A minibinder for a Microcystis sigma-70 region 2 protein

The target is an RNA polymerase sigma-70 region 2 domain-containing protein from Microcystis, and the sequence used may be just one domain of it. The binder has 70 residues.

Target sequence: MLLSLNKTQNNSRQKHQSVTAEANLLKQLSLGEQKAFWSLWLSHQEYLYCRCINWMGGNRKDAEEALSRATIKAWEKLPIHAEKITNPQAWLTRMTHNVCVDIHREN

Starting binder sequence: SEEAFRELSPGDQQAFADFLAENPIAMGRVVDRLKGDPEKLTQFLAQGFAALLEDPENEPFQEFLRRLAA

Structure prediction before any mutation:
């Protein structure tokens, strides 16, 4: 199934989507087109996971917990805030960092 | 439910497995976290899983979603 979904081909362009492409995804989210969340999240999830690893001191179990909470929070919050977001990577990074802080307080 | 999942086409079953695998780091944890909220779990899967299907309107998939919502 992944191979058939990739027949339209993920472009071999840069890992990060262009600023215009991300602005379009954010506009789609603000209009209620929630499928756009997935496109935006997949382009950032590995970067955010690496940031979680660093913030959790190399602890992969805590980083995975942080990323899982961040996934749900981003899925819930991005449509609400999308109209005002000018830098989605920075916004997602700040939100994910706050999740890591919460986990530290729980530990 | 497991019975509704079995009614999915082999291709749709594989699409679900691929959806989980494309997020290998956290997706199992996301699903586990959402199990306490069946409406959100169904909505999340419908949005993410449906994006991977060529025909998200197929009846086996729609029945799978309805069963998750029950």

The site is mostly helical. It includes the target's Trp38 and Trp75, nonpolar Leu67 and Ile72, polar Gln34 and Gln45, and acidic Glu64, Glu65 and Glu76. All structures and outcomes here come from computation, not measurement. Each mutant is built on the best design so far, called the template, and compared with it. Substitutions are always in the binder, and the residues they contact belong to the target.

The first mutant, Asn23Arg with Leu34Phe, is predicted to bind about as tightly as the template. At the end of binder helix 2, Asn23 lies against Trp38 and hydrogen bonds to Gln45, whereas arginine lies against Leu42 and makes a backbone hydrogen bond with Gln45. In helix 3, phenylalanine keeps the leucine's contact with Ile72 and also reaches Trp75. The extra reach brings no net gain, and neither substitution is kept.

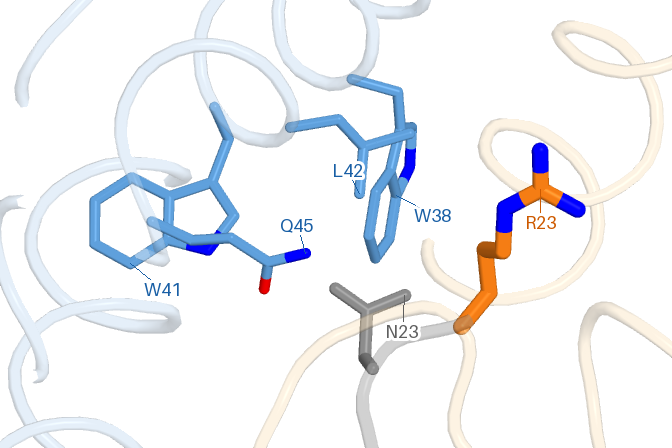
Asn23Arg near target Trp38, Trp41, Leu42 and Gln45, with the old side chain in gray, the new one in orange and target residues in blue. The close-ups each come from a single predicted structure, whose polar contacts are dashed; some don't hold up in repeat predictions, and the text doesn't count them.

With Phe44Leu, the predicted interaction weakens. Phe44, in binder helix 4, rests against Trp38, Thr71 and Trp75, a natural setting for an aromatic ring. The leucine mutant yields no reliable pose, so poorer filling of this space is only an inference.

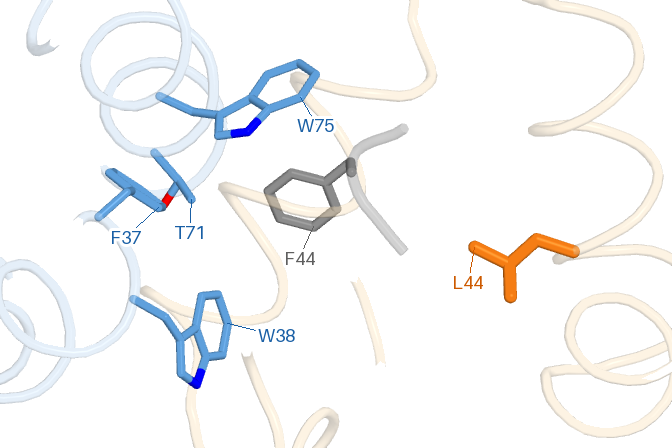
Phe44Leu laid onto the template's pose, with target Phe37, Trp38, Thr71 and Trp75.

For Ala51Val, further along helix 4, predicted binding holds. Alanine has no lasting contact with the target, and valine only grazes Lys35. In this pose the added methyl groups seem to have little to press against, and the template keeps alanine.

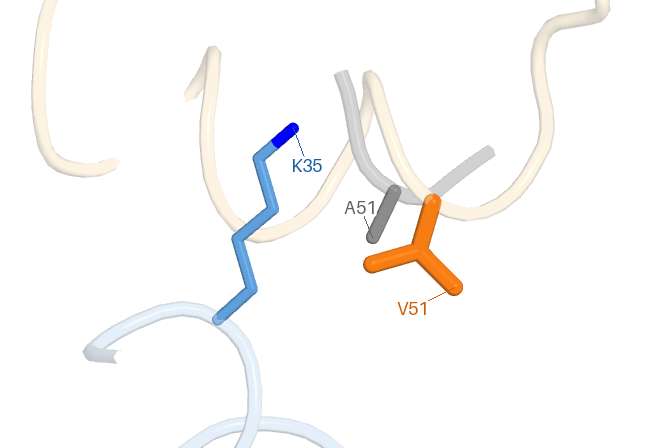
Ala51Val beside target Lys35.

Taken alone, Asp32Glu is expected to bind about as well as the template. This helix 3 position makes no persistent target contact with either acid, so a longer side chain of the same charge has little to change.

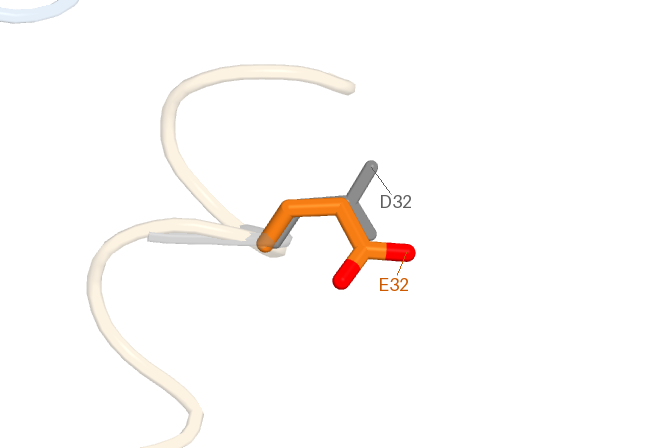
Asp32Glu, with no target residue close enough to draw.

Glu22Asp leaves the modelled interaction undisturbed. Glu22, in helix 2, makes a backbone hydrogen bond with Gln45, while aspartate merely brushes Leu42 and Gln45. That bond appears dispensable, but nothing is gained by the exchange.

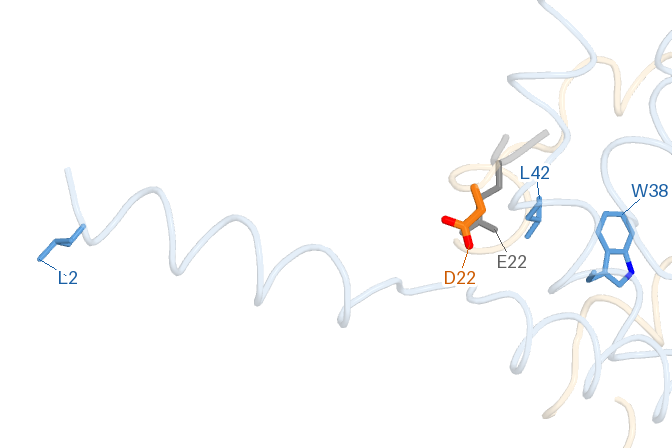
Glu22Asp near target Leu2, Trp38 and Leu42.

When Glu22Asn is paired with Gln43Gly, predicted binding worsens, and the mutant cannot be placed on the target with confidence. Glu22 loses its charge, and Gln43 loses the side chain that lies against Trp75. Glycine may also loosen helix 4, but the two substitutions' effects cannot be separated.

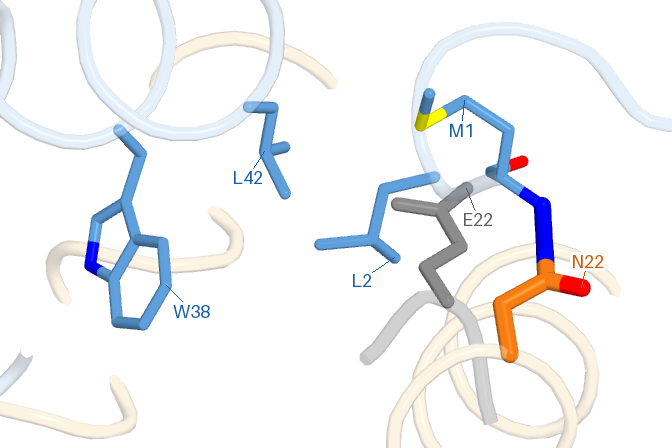
Glu22Asn with target Met1, Leu2, Trp38 and Leu42.

The Arg29Gln mutant roughly matches the template in predicted affinity. From helix 3, Arg29 packs against Glu64 and Ser68 and forms salt bridges with Glu64 and Glu65. Glutamine retains only the packing against Glu64, and binder Gln47 loses its packing on Trp75. The salt bridges seem to add little, perhaps because water competes for these charges. Arginine stays.

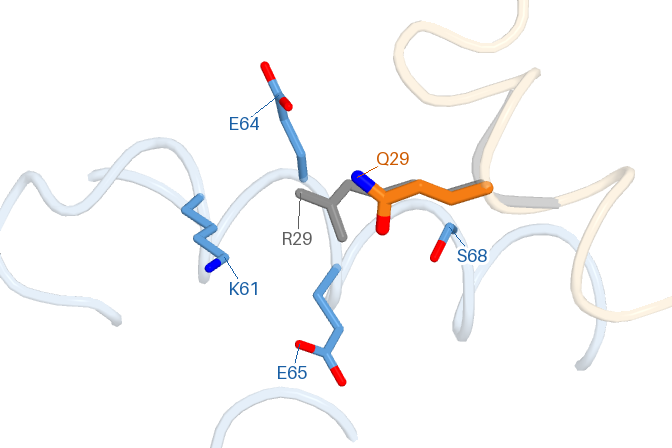
Arg29Gln facing target Lys61, Glu64, Glu65 and Ser68.

Phe44Thr undermines the computed interaction. A small, polar, beta-branched side chain replaces the ring that spans Trp38, Thr71 and Trp75, and no dependable pose emerges. Threonine could suit both the helix and this largely nonpolar patch poorly.

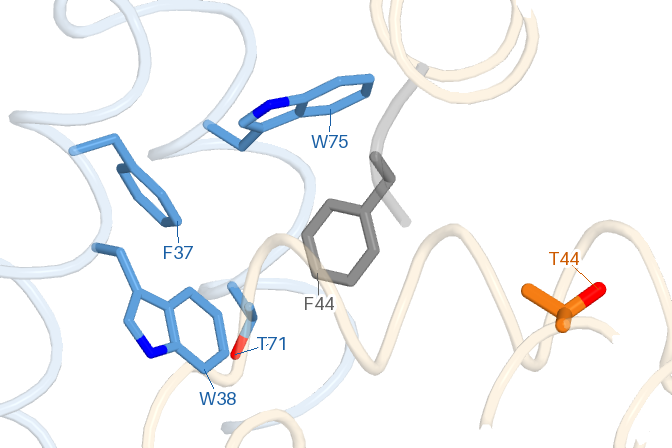
Phe44Thr overlaid on the template's pose among target Phe37, Trp38, Thr71 and Trp75.

With Phe44Tyr, predicted binding declines, again without a trustworthy pose. The ring is retained, so aromatic character is not enough. The added hydroxyl may lack room or a hydrogen-bonding partner near the target's tryptophans.

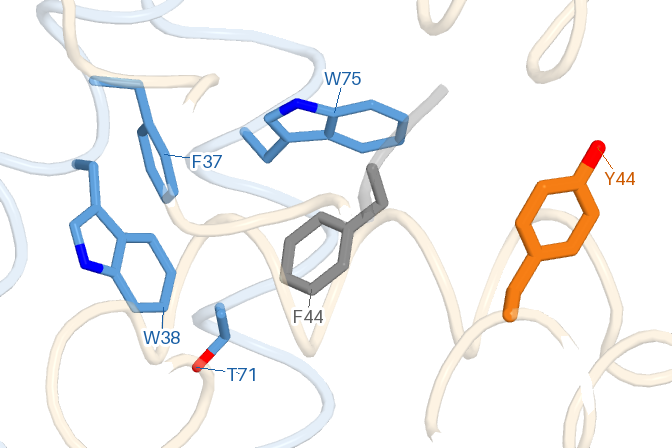
Phe44Tyr superimposed on the template's pose, with target Phe37, Trp38, Thr71 and Trp75.

The Phe44Gly mutant is predicted to bind about as tightly as the template. Glycine only skims Trp38, and the binder shifts. Binder Phe19 and Asn23 leave Trp38 while Val30 moves onto it, Met27 reaches Leu42, and Ile25 makes a backbone hydrogen bond with Gln45. Repacking may compensate for the missing ring, so side-chain size alone cannot explain the results at position 44. Phenylalanine remains in the template.

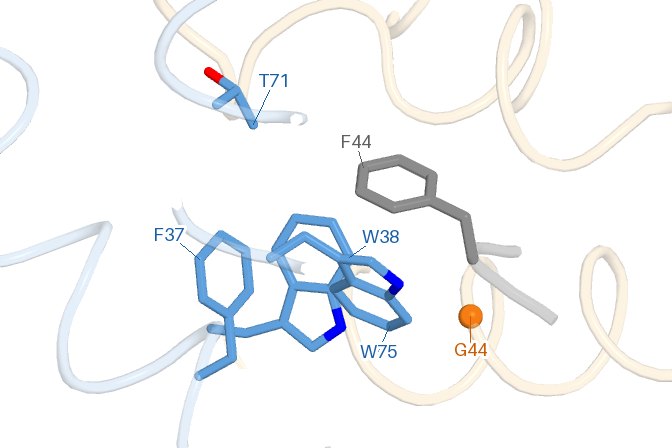
Phe44Gly with target Phe37, Trp38, Thr71 and Trp75.

Leu52Ile makes no appreciable difference to the modelled interaction. Neither isomer holds a contact with the target from this helix 4 position, and the template is unchanged.

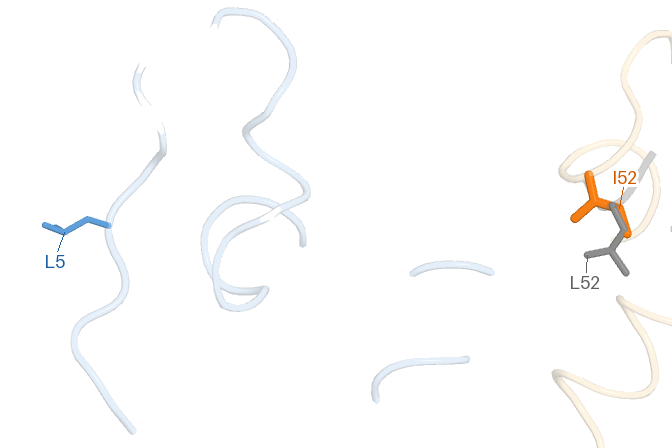
Leu52Ile with target Leu5.

For Ile25Pro, predicted binding improves greatly. Ile25, in the loop between binder helices 2 and 3, packs against Tyr49 and Leu67, whereas proline only grazes Glu64. The pose shifts: binder Leu20 and Ala51 settle on Trp38 as Phe19 and Asn23 leave it, Gln47 reaches Lys35, and Arg29 gives up its salt bridge with Glu64. Proline's own contacts do not explain the gain. It plausibly restricts the loop in a way that seats the helices better. This mutant becomes the template.

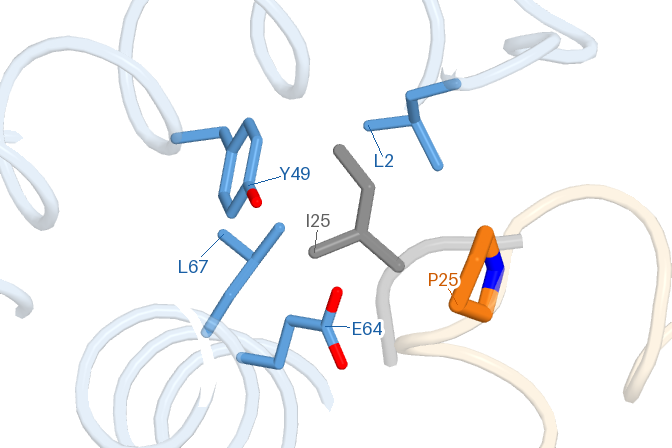
Ile25Pro with target Leu2, Tyr49, Glu64 and Leu67.

The mutant combining Gln43Arg and Ala51Val is predicted to bind more tightly than the template. Arginine keeps the glutamine's packing on Trp75 and adds a hydrogen bond to Gln34. Valine extends the alanine's contact with Trp38 to Lys35, and binder Gln47 picks up a hydrogen bond to Gln34 and packing on Trp75. Valine made no difference earlier, but the shifted pose may now give it a surface to cover. Neither substitution is tested alone on this template, and both are carried forward.

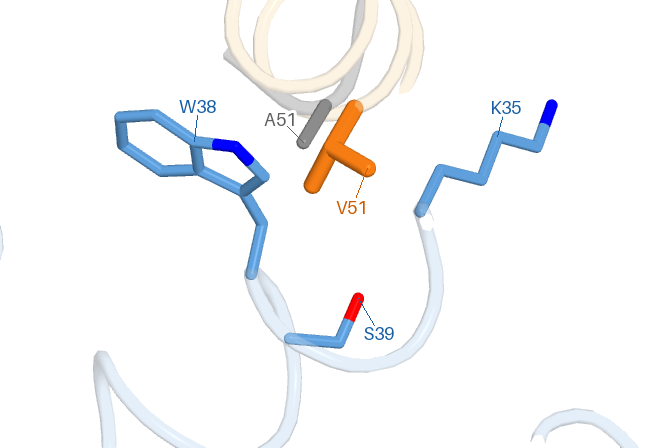
Ala51Val against target Lys35, Trp38 and Ser39.

Pro24Ile reinforces the predicted interaction. The loop residue Pro24 makes only glancing contact with Met1, Leu2, Leu3 and Gln45, while isoleucine packs against Gln45. The benefit could come from a branched side chain at this edge, or from freeing the backbone just before Pro25. Ile24 joins the template.

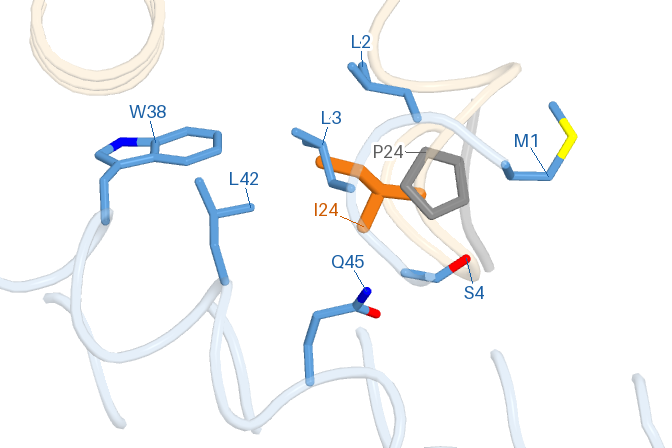
Pro24Ile near target Met1 to Ser4, Trp38, Leu42 and Gln45.

With Ile24Thr and Lys40Arg together, predicted binding holds. Threonine only brushes Met1 and Gln45, while binder Pro25 gains contact with Leu67. In helix 4, arginine preserves the lysine's salt bridge with Glu76 but not its packing on Trp75. Firm packing from position 24 onto Gln45 thus seems optional. The pair is not adopted.

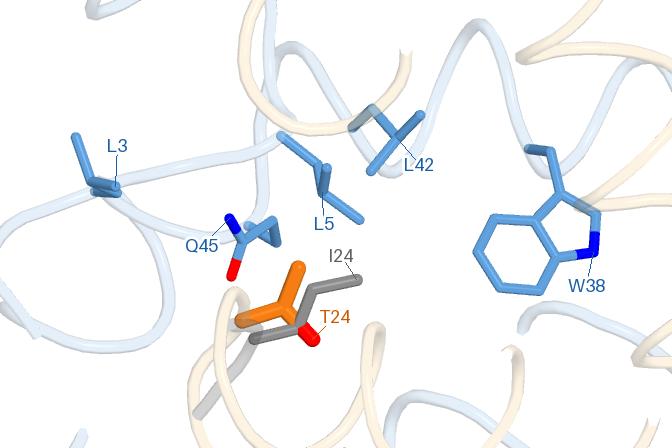
Ile24Thr with target Leu3, Leu5, Trp38, Leu42 and Gln45.

The Ile24Val and Ala50Ile double mutant is expected to bind much as the template does. Valine lies against Leu42 instead of Gln45, which binder Pro25 now contacts. In helix 4, Ile50 packs on Lys35, which alanine hardly reaches. Binder Phe44 gains Phe37, but Arg43 loses its hydrogen bond to Gln34. Gains and losses may cancel, and the template stands.

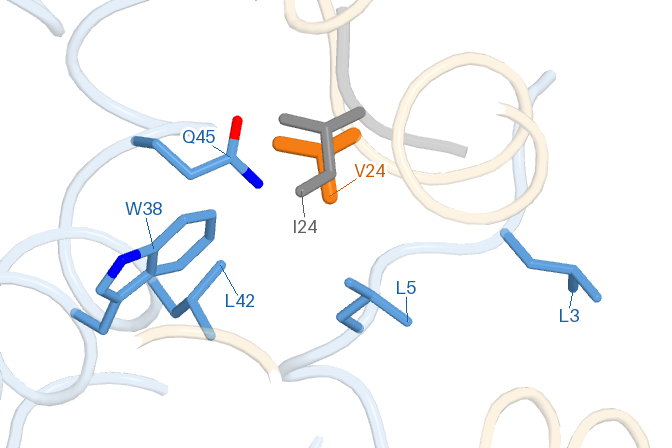
Ile24Val with target Leu3, Leu5, Trp38, Leu42 and Gln45.

Under Gln47Val and Val51Glu, the computed interaction weakens. Val47 still packs against Gln34, Lys35 and Trp75 and adds Trp38, but it cannot make the glutamine's hydrogen bonds to Gln34 and Trp75. Glu51 gains a salt bridge with Lys7 and a hydrogen bond to Ser39, yet puts a charge beside Trp38. Binder Lys40 and Arg43 both come off Trp75, and Arg43 loses its bond to Gln34. The eroded contacts around Trp75 probably outweigh the new ones, though either substitution could be responsible.

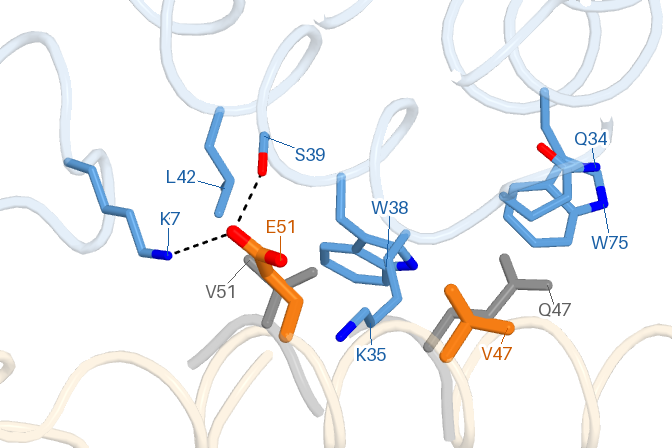
Gln47Val and Val51Glu with target Lys7, Gln34, Lys35, Trp38, Ser39, Leu42 and Trp75.

For Phe44Leu combined with Asn58Glu, predicted binding falls. Leucine retains the backbone hydrogen bond with Trp38 and the packing on both tryptophans, but no longer reaches Thr71, and binder Arg43 loses its bond to Gln34. In the loop after helix 4, Asn58 only skims Leu2, whereas glutamate packs against Leu3 and Ser4 and hydrogen bonds to Ser4. The earlier Phe44Leu result makes leucine the likelier cause, although this pair does not isolate it.

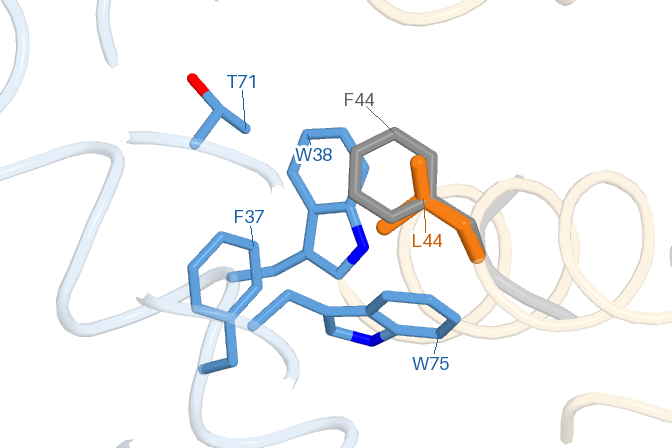
Phe44Leu among target Phe37, Trp38, Thr71 and Trp75.

The best design overall carries Pro24Ile, Ile25Pro, Gln43Arg and Ala51Val. It is predicted to bind far better than the starting design, with a confidently modelled interface.

Final binder sequence: SEEAFRELSPGDQQAFADFLAENIPAMGRVVDRLKGDPEKLTRFLAQGFAVLLEDPENEPFQEFLRRLAA

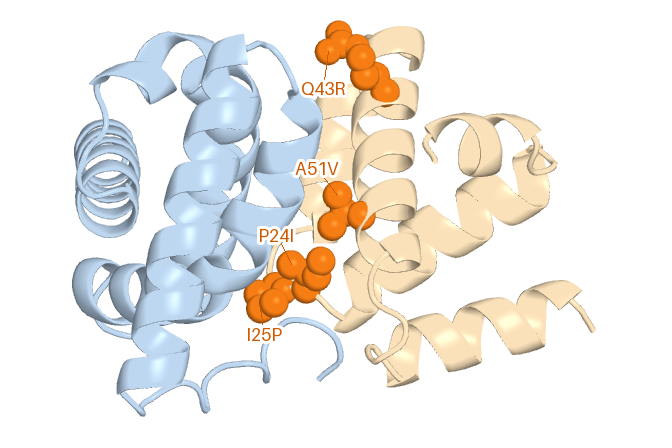
The final complex, with the target in pale blue, the binder in pale orange and the side chains that differ from the start as orange spheres.

Against this target, the predictions favor a binder that covers Trp38 and Trp75 with nonpolar surface and places hydrogen bonds alongside. Binder Leu20, Met27 and Val51 surround Trp38, and Phe44 bridges the two tryptophans and Thr71. Gln47 supplies an amide for Gln34 and Trp75, and the long basic side chains of Lys40 and Arg43 lie on Trp75 while reaching Glu76 and Gln34, respectively. On helix 3, nonpolar Ala26, Val30 and Leu34 cover the stretch from Leu67 to Ile72. Arg29 and Arg33 pair with Glu65, although the charge at 29 appears dispensable in the starting pose.

The strongest predicted preference is for proline at binder position 25, which does best after a beta-branched residue such as isoleucine at 24. The predictions disfavor leucine, threonine or tyrosine at 44, where glycine merely breaks even in a shifted pose. They also disfavor asparagine at 22 combined with glycine at 43, and valine at 47 combined with glutamate at 51. Conservative swaps at positions without target contact, such as 32 and 52, offer no predicted benefit.